Nanobody variants against glutathione S-transferase

Target, glutathione S-transferase: MQLYYAPNTISVAVAIALEEAGIEYETVEIDFAAKEQTGAAYGQINPKNRVPALAVEGGILTETGALLEYIADLAPDAGLRPQDPVRLARMREVMFYLASTMHVNHAHKLRGARWAKERTSWKDMQKMVPQTMSASCEYLSQFGLRGPFVLGDEISLADCYLYVVCTWLEGDGVNVADFPKIQNFMTAMEQRGSVRAVHAKGML

Starting binder, a 116-residue nanobody: QLQLVESGGGLVQAGGSMRLSCAASGTGVLSSMGWHRQAPGKQRELVAKIARRLIFYDDSVKGRFTISRDNTKNTVYLQMNSLKVEDTAVYYCAARESSDGGPTYWGQGTQVTVSS

A model of the two together, with the target as the first chain:
Amino acid sequence: MQLYYAPNTISVAVAIALEEAGIEYETVEIDFAAKEQTGAAYGQINPKNRVPALAVEGGILTETGALLEYIADLAPDAGLRPQDPVRLARMREVMFYLASTMHVNHAHKLRGARWAKERTSWKDMQKMVPQTMSASCEYLSQFGLRGPFVLGDEISLADCYLYVVCTWLEGDGVNVADFPKIQNFMTAMEQRGSVRAVHAKGML
Amino acid sequence: QLQLVESGGGLVQAGGSMRLSCAASGTGVLSSMGWHRQAPGKQRELVAKIARRLIFYDDSVKGRFTISRDNTKNTVYLQMNSLKVEDTAVYYCAARESSDGGPTYWGQGTQVTVSS
């Protein structure tokens, strides 16, 4: 099983989940500085020109949330998904919020060309990133984080996703110390073997 | 462009101490800073790294080396105590920006030689 990733990207959330699950995997680093993600070779692996991509026996799987769910299916005893339907829906509620809102807001920092042609528009979008990312931190502090982890005292797939998003906050102009629940969440995740492993591998 | 400048290397006798420093120049927020070393004929290996709230040490240096960071200066330090001949290597500073998909930046390296 091969994970296509780039350092400090959301693809590392998939690696954290693989480490939590105790699943052996290989990594293929995509060199964003060299624009490898838009090259012809990578385009045949993932035509969306993004990471993550996961090579499995049945082919190539993409999309962070889908890959996280797939990992939990491979290792049901790892406890990465709750059985209770309401708790499972809350896990997915946070993951979809991260995919559709918070990550997209973060992307306006460096990826403005996805939405506008003019450099002045890109600069205008960048100016909003501290505000939109801070608003997401306020929402997560009040409603998203139910304990040290998203669902409470137990880790789930949402924590793998959220941790990597939280590593972007200081670079996005958000002071994490203003959000004690998020700071505590990051501290709790950073004590886990999975998070320490991806840091030791230079993925973060 | 981010640039890393190491200082503090040189010759030291076994059992001695040395302090390396590495200053990052540039405007980016750094997600991690640390030290690798490369002995003659060997691969570059992680020695110590600070990644926000996490500190990592290679097992061969635990208890002898201490890494620290000055958050206001984007500077990382490696205090090396109880030095052994086996610590002889070129020591490279490494840093990574908080930007997603960015490269690892490397210093030019500083020689540390431990004589018996």

The site combined the target's P7–T9 loop, helical residues including R111, E170, Q183, E190 and R196–A200, and the tail ending at L204. The binder's CDR1 lay against target E170 and G171, CDR2 ran from E170 across Q183, E190 and H199 to the tail, and CDR3 reached the P7–T9 loop, R111 and G202. Both chains are numbered sequentially, without an antibody numbering scheme. Every structure and binding outcome here was predicted by computation, and none was measured. The starting binder served as the first lead.

1. D100Y, in CDR3, gave a large predicted loss. The binder's aspartate had rested against target T9 and formed a salt bridge with R111, whereas the tyrosine variant could not be placed reliably on the target. Removing the charge and adding a bulky ring may both have contributed.

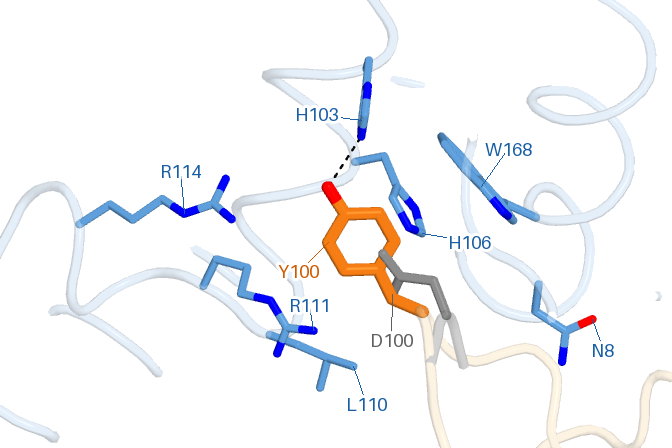
D100Y, with the old side chain in gray, the new one in orange and target residues, including H106, R111 and W168, in blue. Each close-up shows one of several predicted models, with close polar atoms joined by dashes; the description keeps to bonds found in a majority of the models.

2. D100R was strongly disfavored by the calculation, and no dependable binding arrangement emerged. The mutation put a long, positive side chain where an acid had paired with target R111, so repulsion and crowding were both plausible causes.

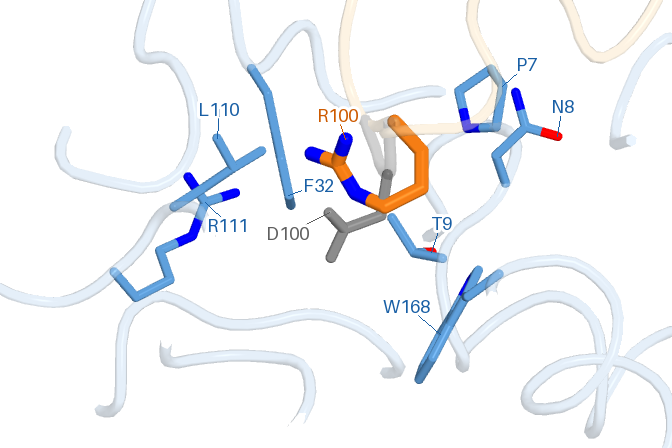
D100R with target T9, L110, R111 and W168.

3. With F56Y, in CDR2, the modelled interface deteriorated. The phenylalanine had lain across target R196, H199 and A200, on one face of a helix, while tyrosine kept only the contact with A200. The added hydroxyl seemed poorly accommodated on a patch that offered mainly nonpolar packing.

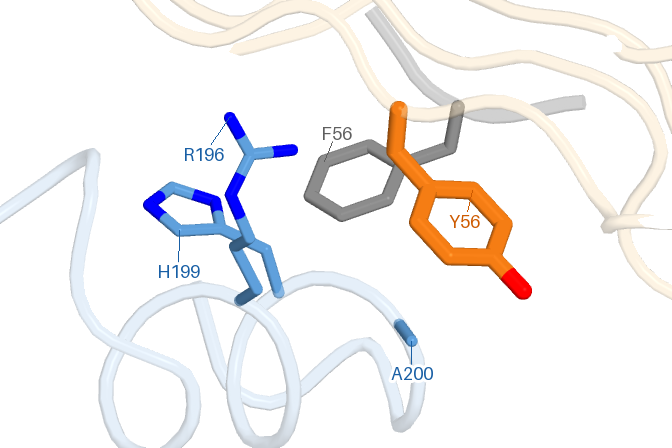
F56Y beside target R196, H199 and A200.

4. R52K/R53Y/L54E was predicted to be very harmful. In the current lead, these CDR2 residues had touched the target at E170 (binder R52), Q183 (R53), and E190 and H199 (L54). The variant had no trustworthy pose. A glutamate at position 54 could have been repelled by target E190, but the effects of the three mutations could not be separated.

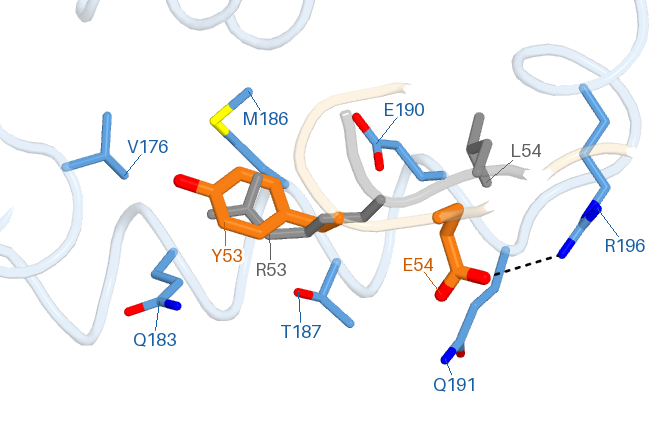
R53Y/L54E with target Q183, T187, E190 and R196.

5. R52N produced a predicted loss. Arginine had leaned on target E170, while the shorter asparagine met T167 and hydrogen-bonded to its backbone. In CDR3, binder R96 lost its contact with target N8, and E97 lost its backbone hydrogen bond to the same residue. The new local bond apparently did not make up for the contacts given up.

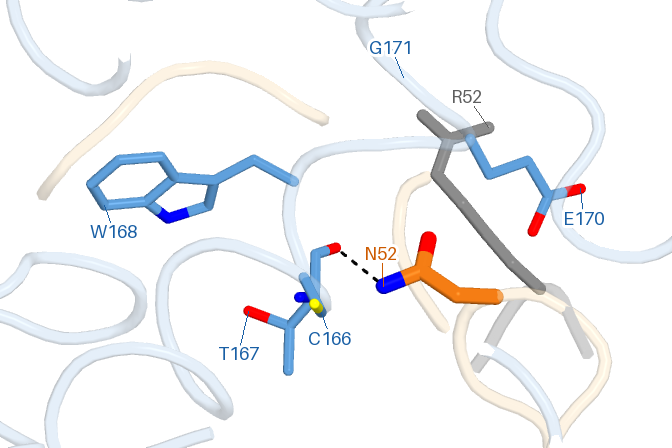
R52N near target T167, E170 and G171, with the old binder laid onto the new pose.

6. The calculation disfavored S31G, in CDR1. The serine had only grazed target N8, and glycine made no lasting contact. Binder V29 also came away from target G171, and the bond from the binder's E97 backbone to N8 disappeared. A more flexible CDR1 may have supported the neighboring contacts less well.

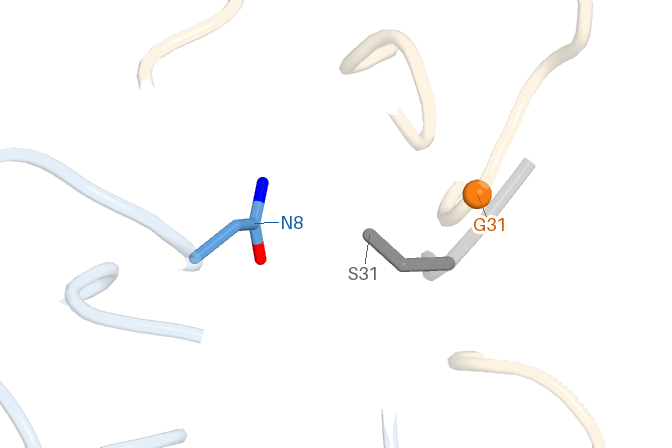
S31G next to target N8.

7. D100F led to a large predicted loss. The aspartate's contacts with target T9 and R111 gave way to a complex too uncertain to interpret. Phenylalanine fared like tyrosine, which suggested that the trouble lay in exchanging a small acid for an aromatic ring, with or without a hydroxyl.

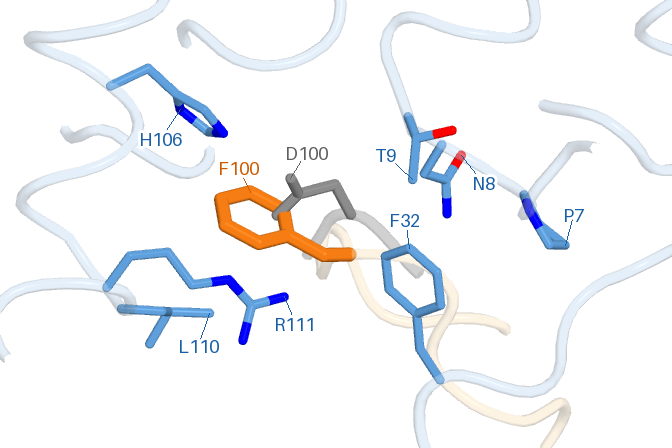
D100F among target T9, H106, L110 and R111.

8. For K49G/E97H/S99L, the modelled interface deteriorated sharply, leaving no reliable pose. Binder K49, in CDR2, had hydrogen-bonded to the target backbone at H199 and L204. In CDR3, E97 had bonded through its own backbone to target N8, and S99 had lightly brushed N8 and L110. Loss of the lysine was a reasonable suspect, though this variant did not isolate it.

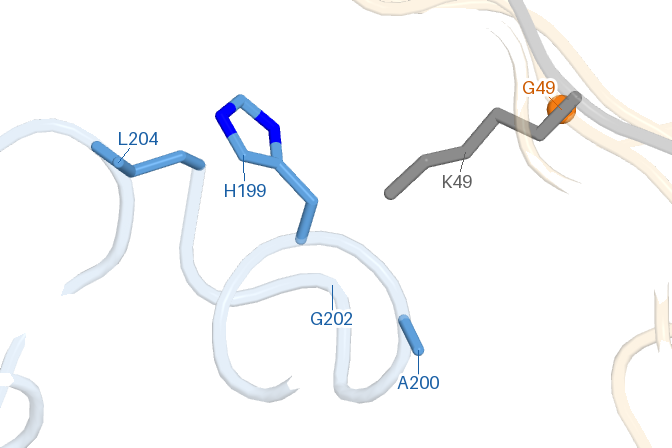
K49G with target H199, A200, G202 and L204.

9. D100A was predicted to be harmful. Alanine still touched target T9 but could not form the salt bridge with R111. The penalty was smaller than with tyrosine, phenylalanine or arginine, consistent with one cost for removing the acid and a further cost for inserting something large.

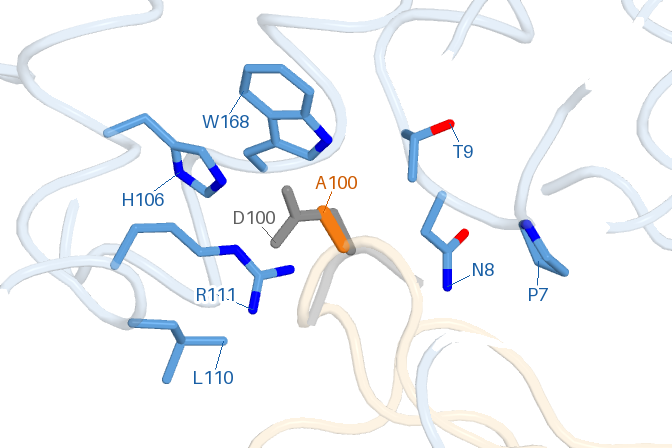
D100A near target T9, H106 and R111.

10. D100Q was disfavored by the calculation. Glutamine retained the contact with target T9, reached W168 and hydrogen-bonded to H106, but the R111 salt bridge was gone and binder R96 no longer touched target N8. Even with added contacts, a neutral amide appeared to be a poor substitute for a carboxylate. The starting binder remained the current lead.

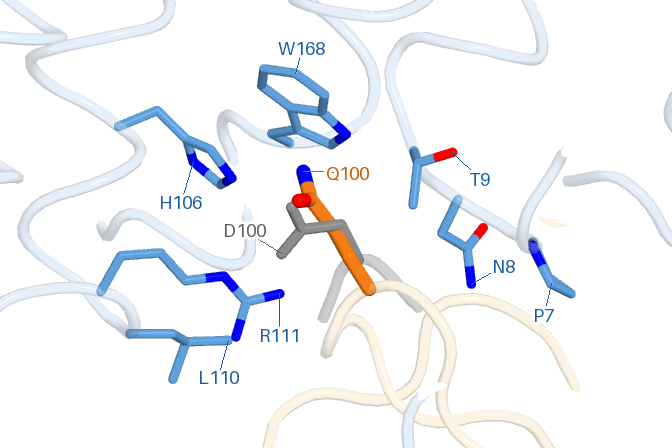
D100Q with target T9, H106, R111 and W168.

11. R53Q, in CDR2, gave a predicted gain and became the current lead. Arginine had rested on target Q183, whereas glutamine only skimmed T187 and E190, so its own contacts did not explain the result. In this lead, however, neighboring binder R52 lay against target M186 and formed a salt bridge with E190. Removing one of two adjacent arginines may have let the other settle more favorably.

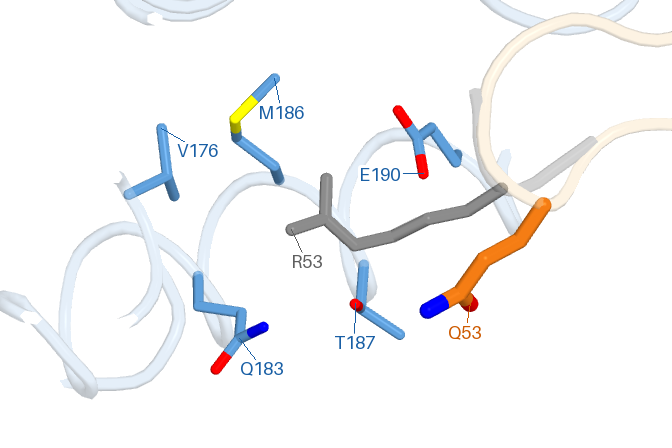
R53Q beside target Q183, M186, T187 and E190.

12. R52K, made on the R53Q lead, brought a large predicted loss. The arginine had contacted target M186 and paired with E190, but with lysine the binder had no credible placement. Positive charge alone was evidently insufficient. The flat guanidinium group may have provided packing or hydrogen-bond geometry that lysine's amine could not.

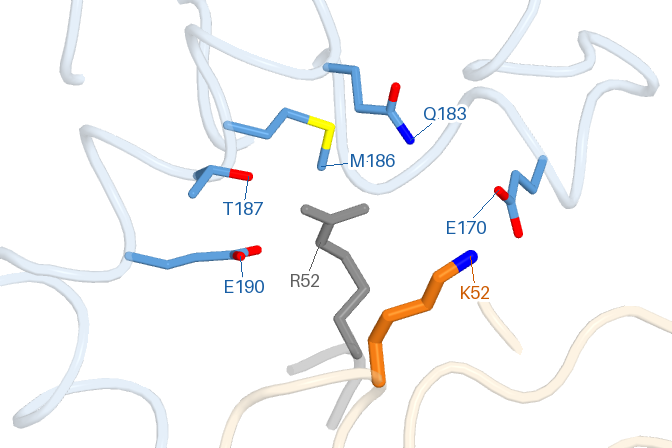
R52K near target M186, T187 and E190, with the variant laid onto the earlier design's pose.

13. With V29A, in CDR1, the modelled interface improved. Alanine kept valine's contact with target E170 and gave up G171. The wider changes came in CDR3, where binder D100 lost its salt bridge with target R111, gained a hydrogen bond to H103, and engaged H106 through packing and its own backbone. Binder R96 and G101 both let go of target P7. The smaller side chain may have allowed CDR3 to reseat toward the histidines. V29A/R53Q was carried forward as the current lead.

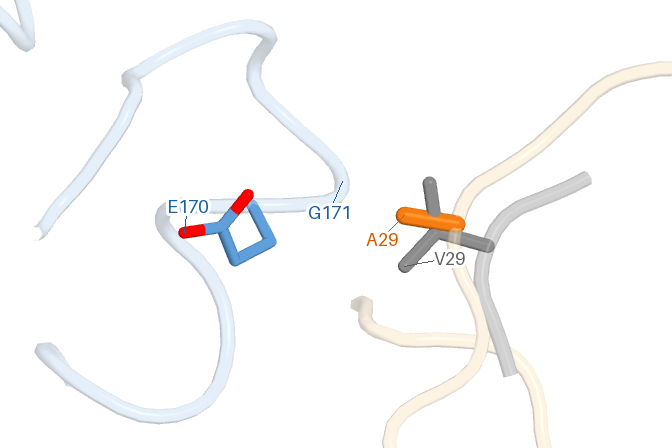
V29A next to target E170 and G171.

14. The calculation strongly disfavored R96G. This CDR3 arginine had spanned target N8 and L204 while hydrogen-bonding to the backbone of G202 and L204, and without it no well-defined complex was obtained. Arginine suits exposed backbone oxygens because it has both reach and hydrogen-bond donors. Glycine offered neither and may also have loosened the loop.

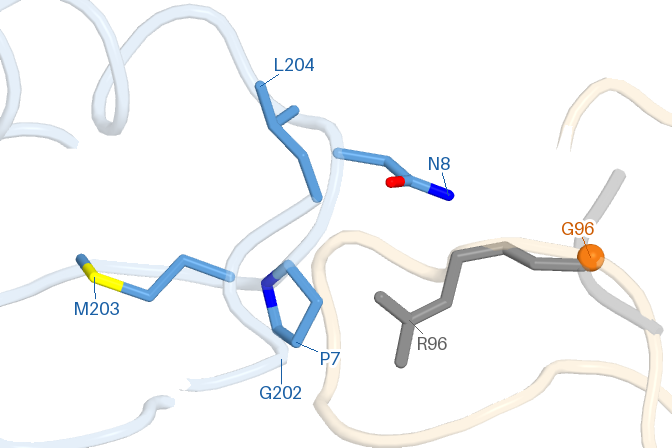
R96G near target N8, G202 and L204, with the variant laid onto the earlier design's pose.

15. Q53T/F56L/D100E was predicted to be helpful, and all three mutations passed into the current lead. Binder Q53 had by then come to lie on target T187 and E190, bonding to the T187 backbone. Threonine stayed against T187 and hydrogen-bonded to E190 through both its hydroxyl and its backbone. Binder L56 covered the same target R196, H199 and A200 patch as phenylalanine.

Binder E100 kept the aspartate's hydrogen bonds to target H103 and H106 and its packing with H106 and W168, but dropped a backbone bond to R111. It added packing against T9 and H103 and a hydrogen bond to the I10 backbone, plausibly because the extra methylene carried the acid farther. Elsewhere, binder K49 engaged target H199 more fully, and binder R52 gained a bond to the backbone of target Q183. No single mutation could be credited with the gain.

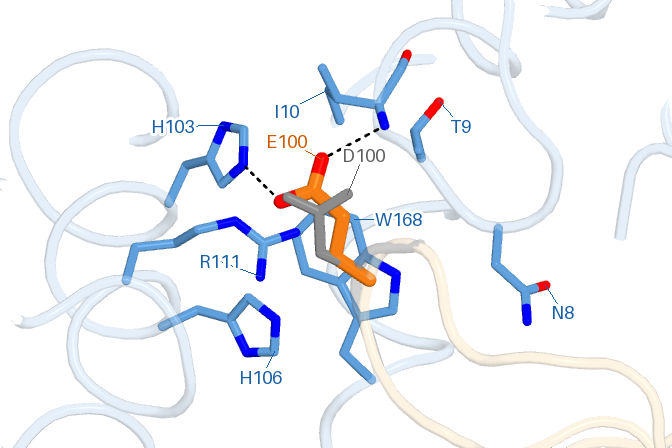
D100E among target T9, I10, H103, H106 and W168.

16. K49G on its own caused a large predicted loss. Lysine had lain against target H199, bonding to its side chain and to the backbone of H199 and L204, while glycine held no persistent contact. CDR3 shifted too: binder E100 lost its bond to target I10 and its packing with H103 but gained a bond to H106, and binder G101 switched its backbone partner from N8 to P7. The lysine appeared to anchor the binder at the target's tail, and its removal might have sufficed to explain variant 8.

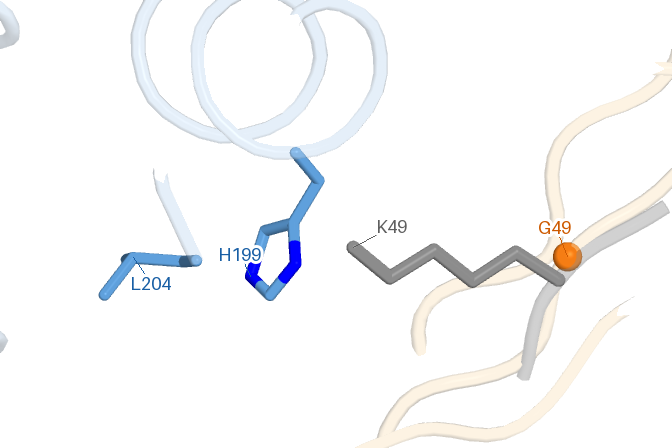
K49G beside target H199 and L204.

17. R52Y was predicted to be harmless but brought no gain, so the current lead was kept. Arginine had formed a salt bridge with target E190, touched M186, and bonded to T187 and the Q183 backbone. Tyrosine instead lay against V176, Q183 and M186 and hydrogen-bonded to Q183. Binder L54 gained a backbone bond to target E190 and lost touch with V195. Ring packing and the new bonds seemed to offset the missing charge pair.

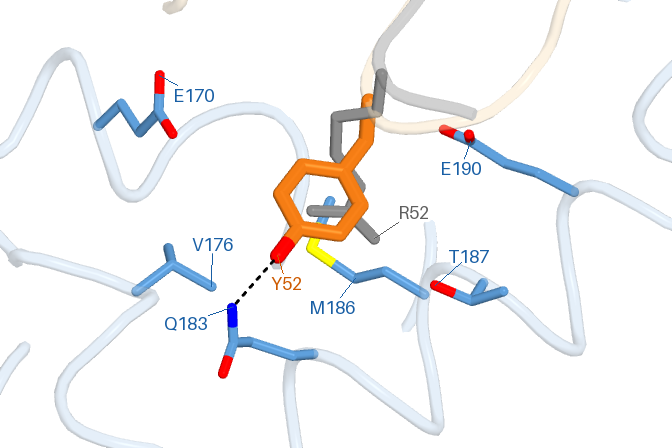
R52Y with target V176, Q183, M186 and E190.

18. R52H was essentially neutral in the calculation and was not carried forward. Histidine sat against target Q183, M186 and E190, with a hydrogen bond to E190 in place of arginine's salt bridge. Arginine, tyrosine and histidine all offer a broad, flat group that can both pack and hydrogen-bond, which may distinguish them from lysine and the smaller asparagine. Those two were tried on earlier leads, however, so the comparison was tentative.

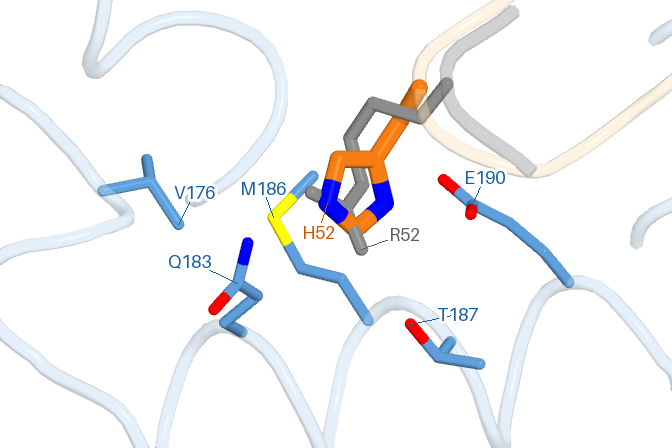
R52H near target Q183, M186, T187 and E190.

The best design overall was variant 15, which carried V29A/R53T/F56L/D100E relative to the starting binder. It showed a large predicted gain over the start, and its interface was modelled with confidence.

Final sequence: QLQLVESGGGLVQAGGSMRLSCAASGTGALSSMGWHRQAPGKQRELVAKIARTLILYDDSVKGRFTISRDNTKNTVYLQMNSLKVEDTAVYYCAARESSEGGPTYWGQGTQVTVSS

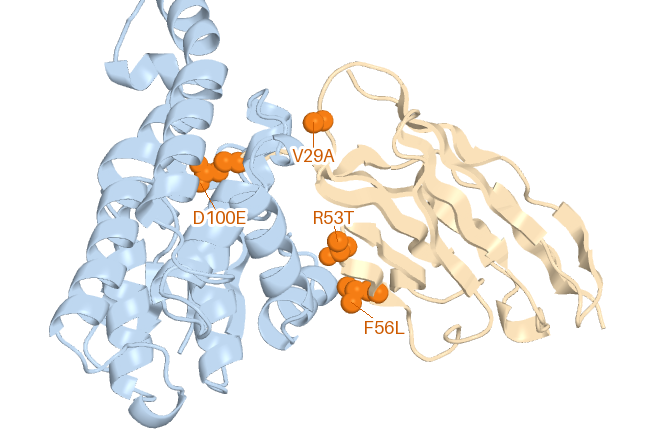
The whole final complex, with the target in pale blue, the binder in pale orange and the side chains that differ from the start as orange spheres.

Against this target, the predictions favored long, basic side chains at binder positions 49 and 96, where lysine and arginine donated hydrogen bonds to the target backbone at H199, G202 and L204. They also favored an acid at binder position 100, with the best design's glutamate reaching target T9, I10, H103, H106 and W168. Along the target's Q183–E190 stretch, the preferred binders had a broad, flat, hydrogen-bonding side chain at position 52 (arginine, tyrosine or histidine) and a neutral polar one at 53 (glutamine or threonine). Nonpolar residues at binder positions 54 and 56 covered the helix around target R196 and H199, although 54 was never varied alone, and alanine was preferred to valine at binder position 29.

The predictions argued against glycine at binder positions 31, 49 and 96, lysine or asparagine at 52, and tyrosine at 56. At position 100, every replacement tried that removed the acid was disfavored, most strongly the aromatic residues and arginine.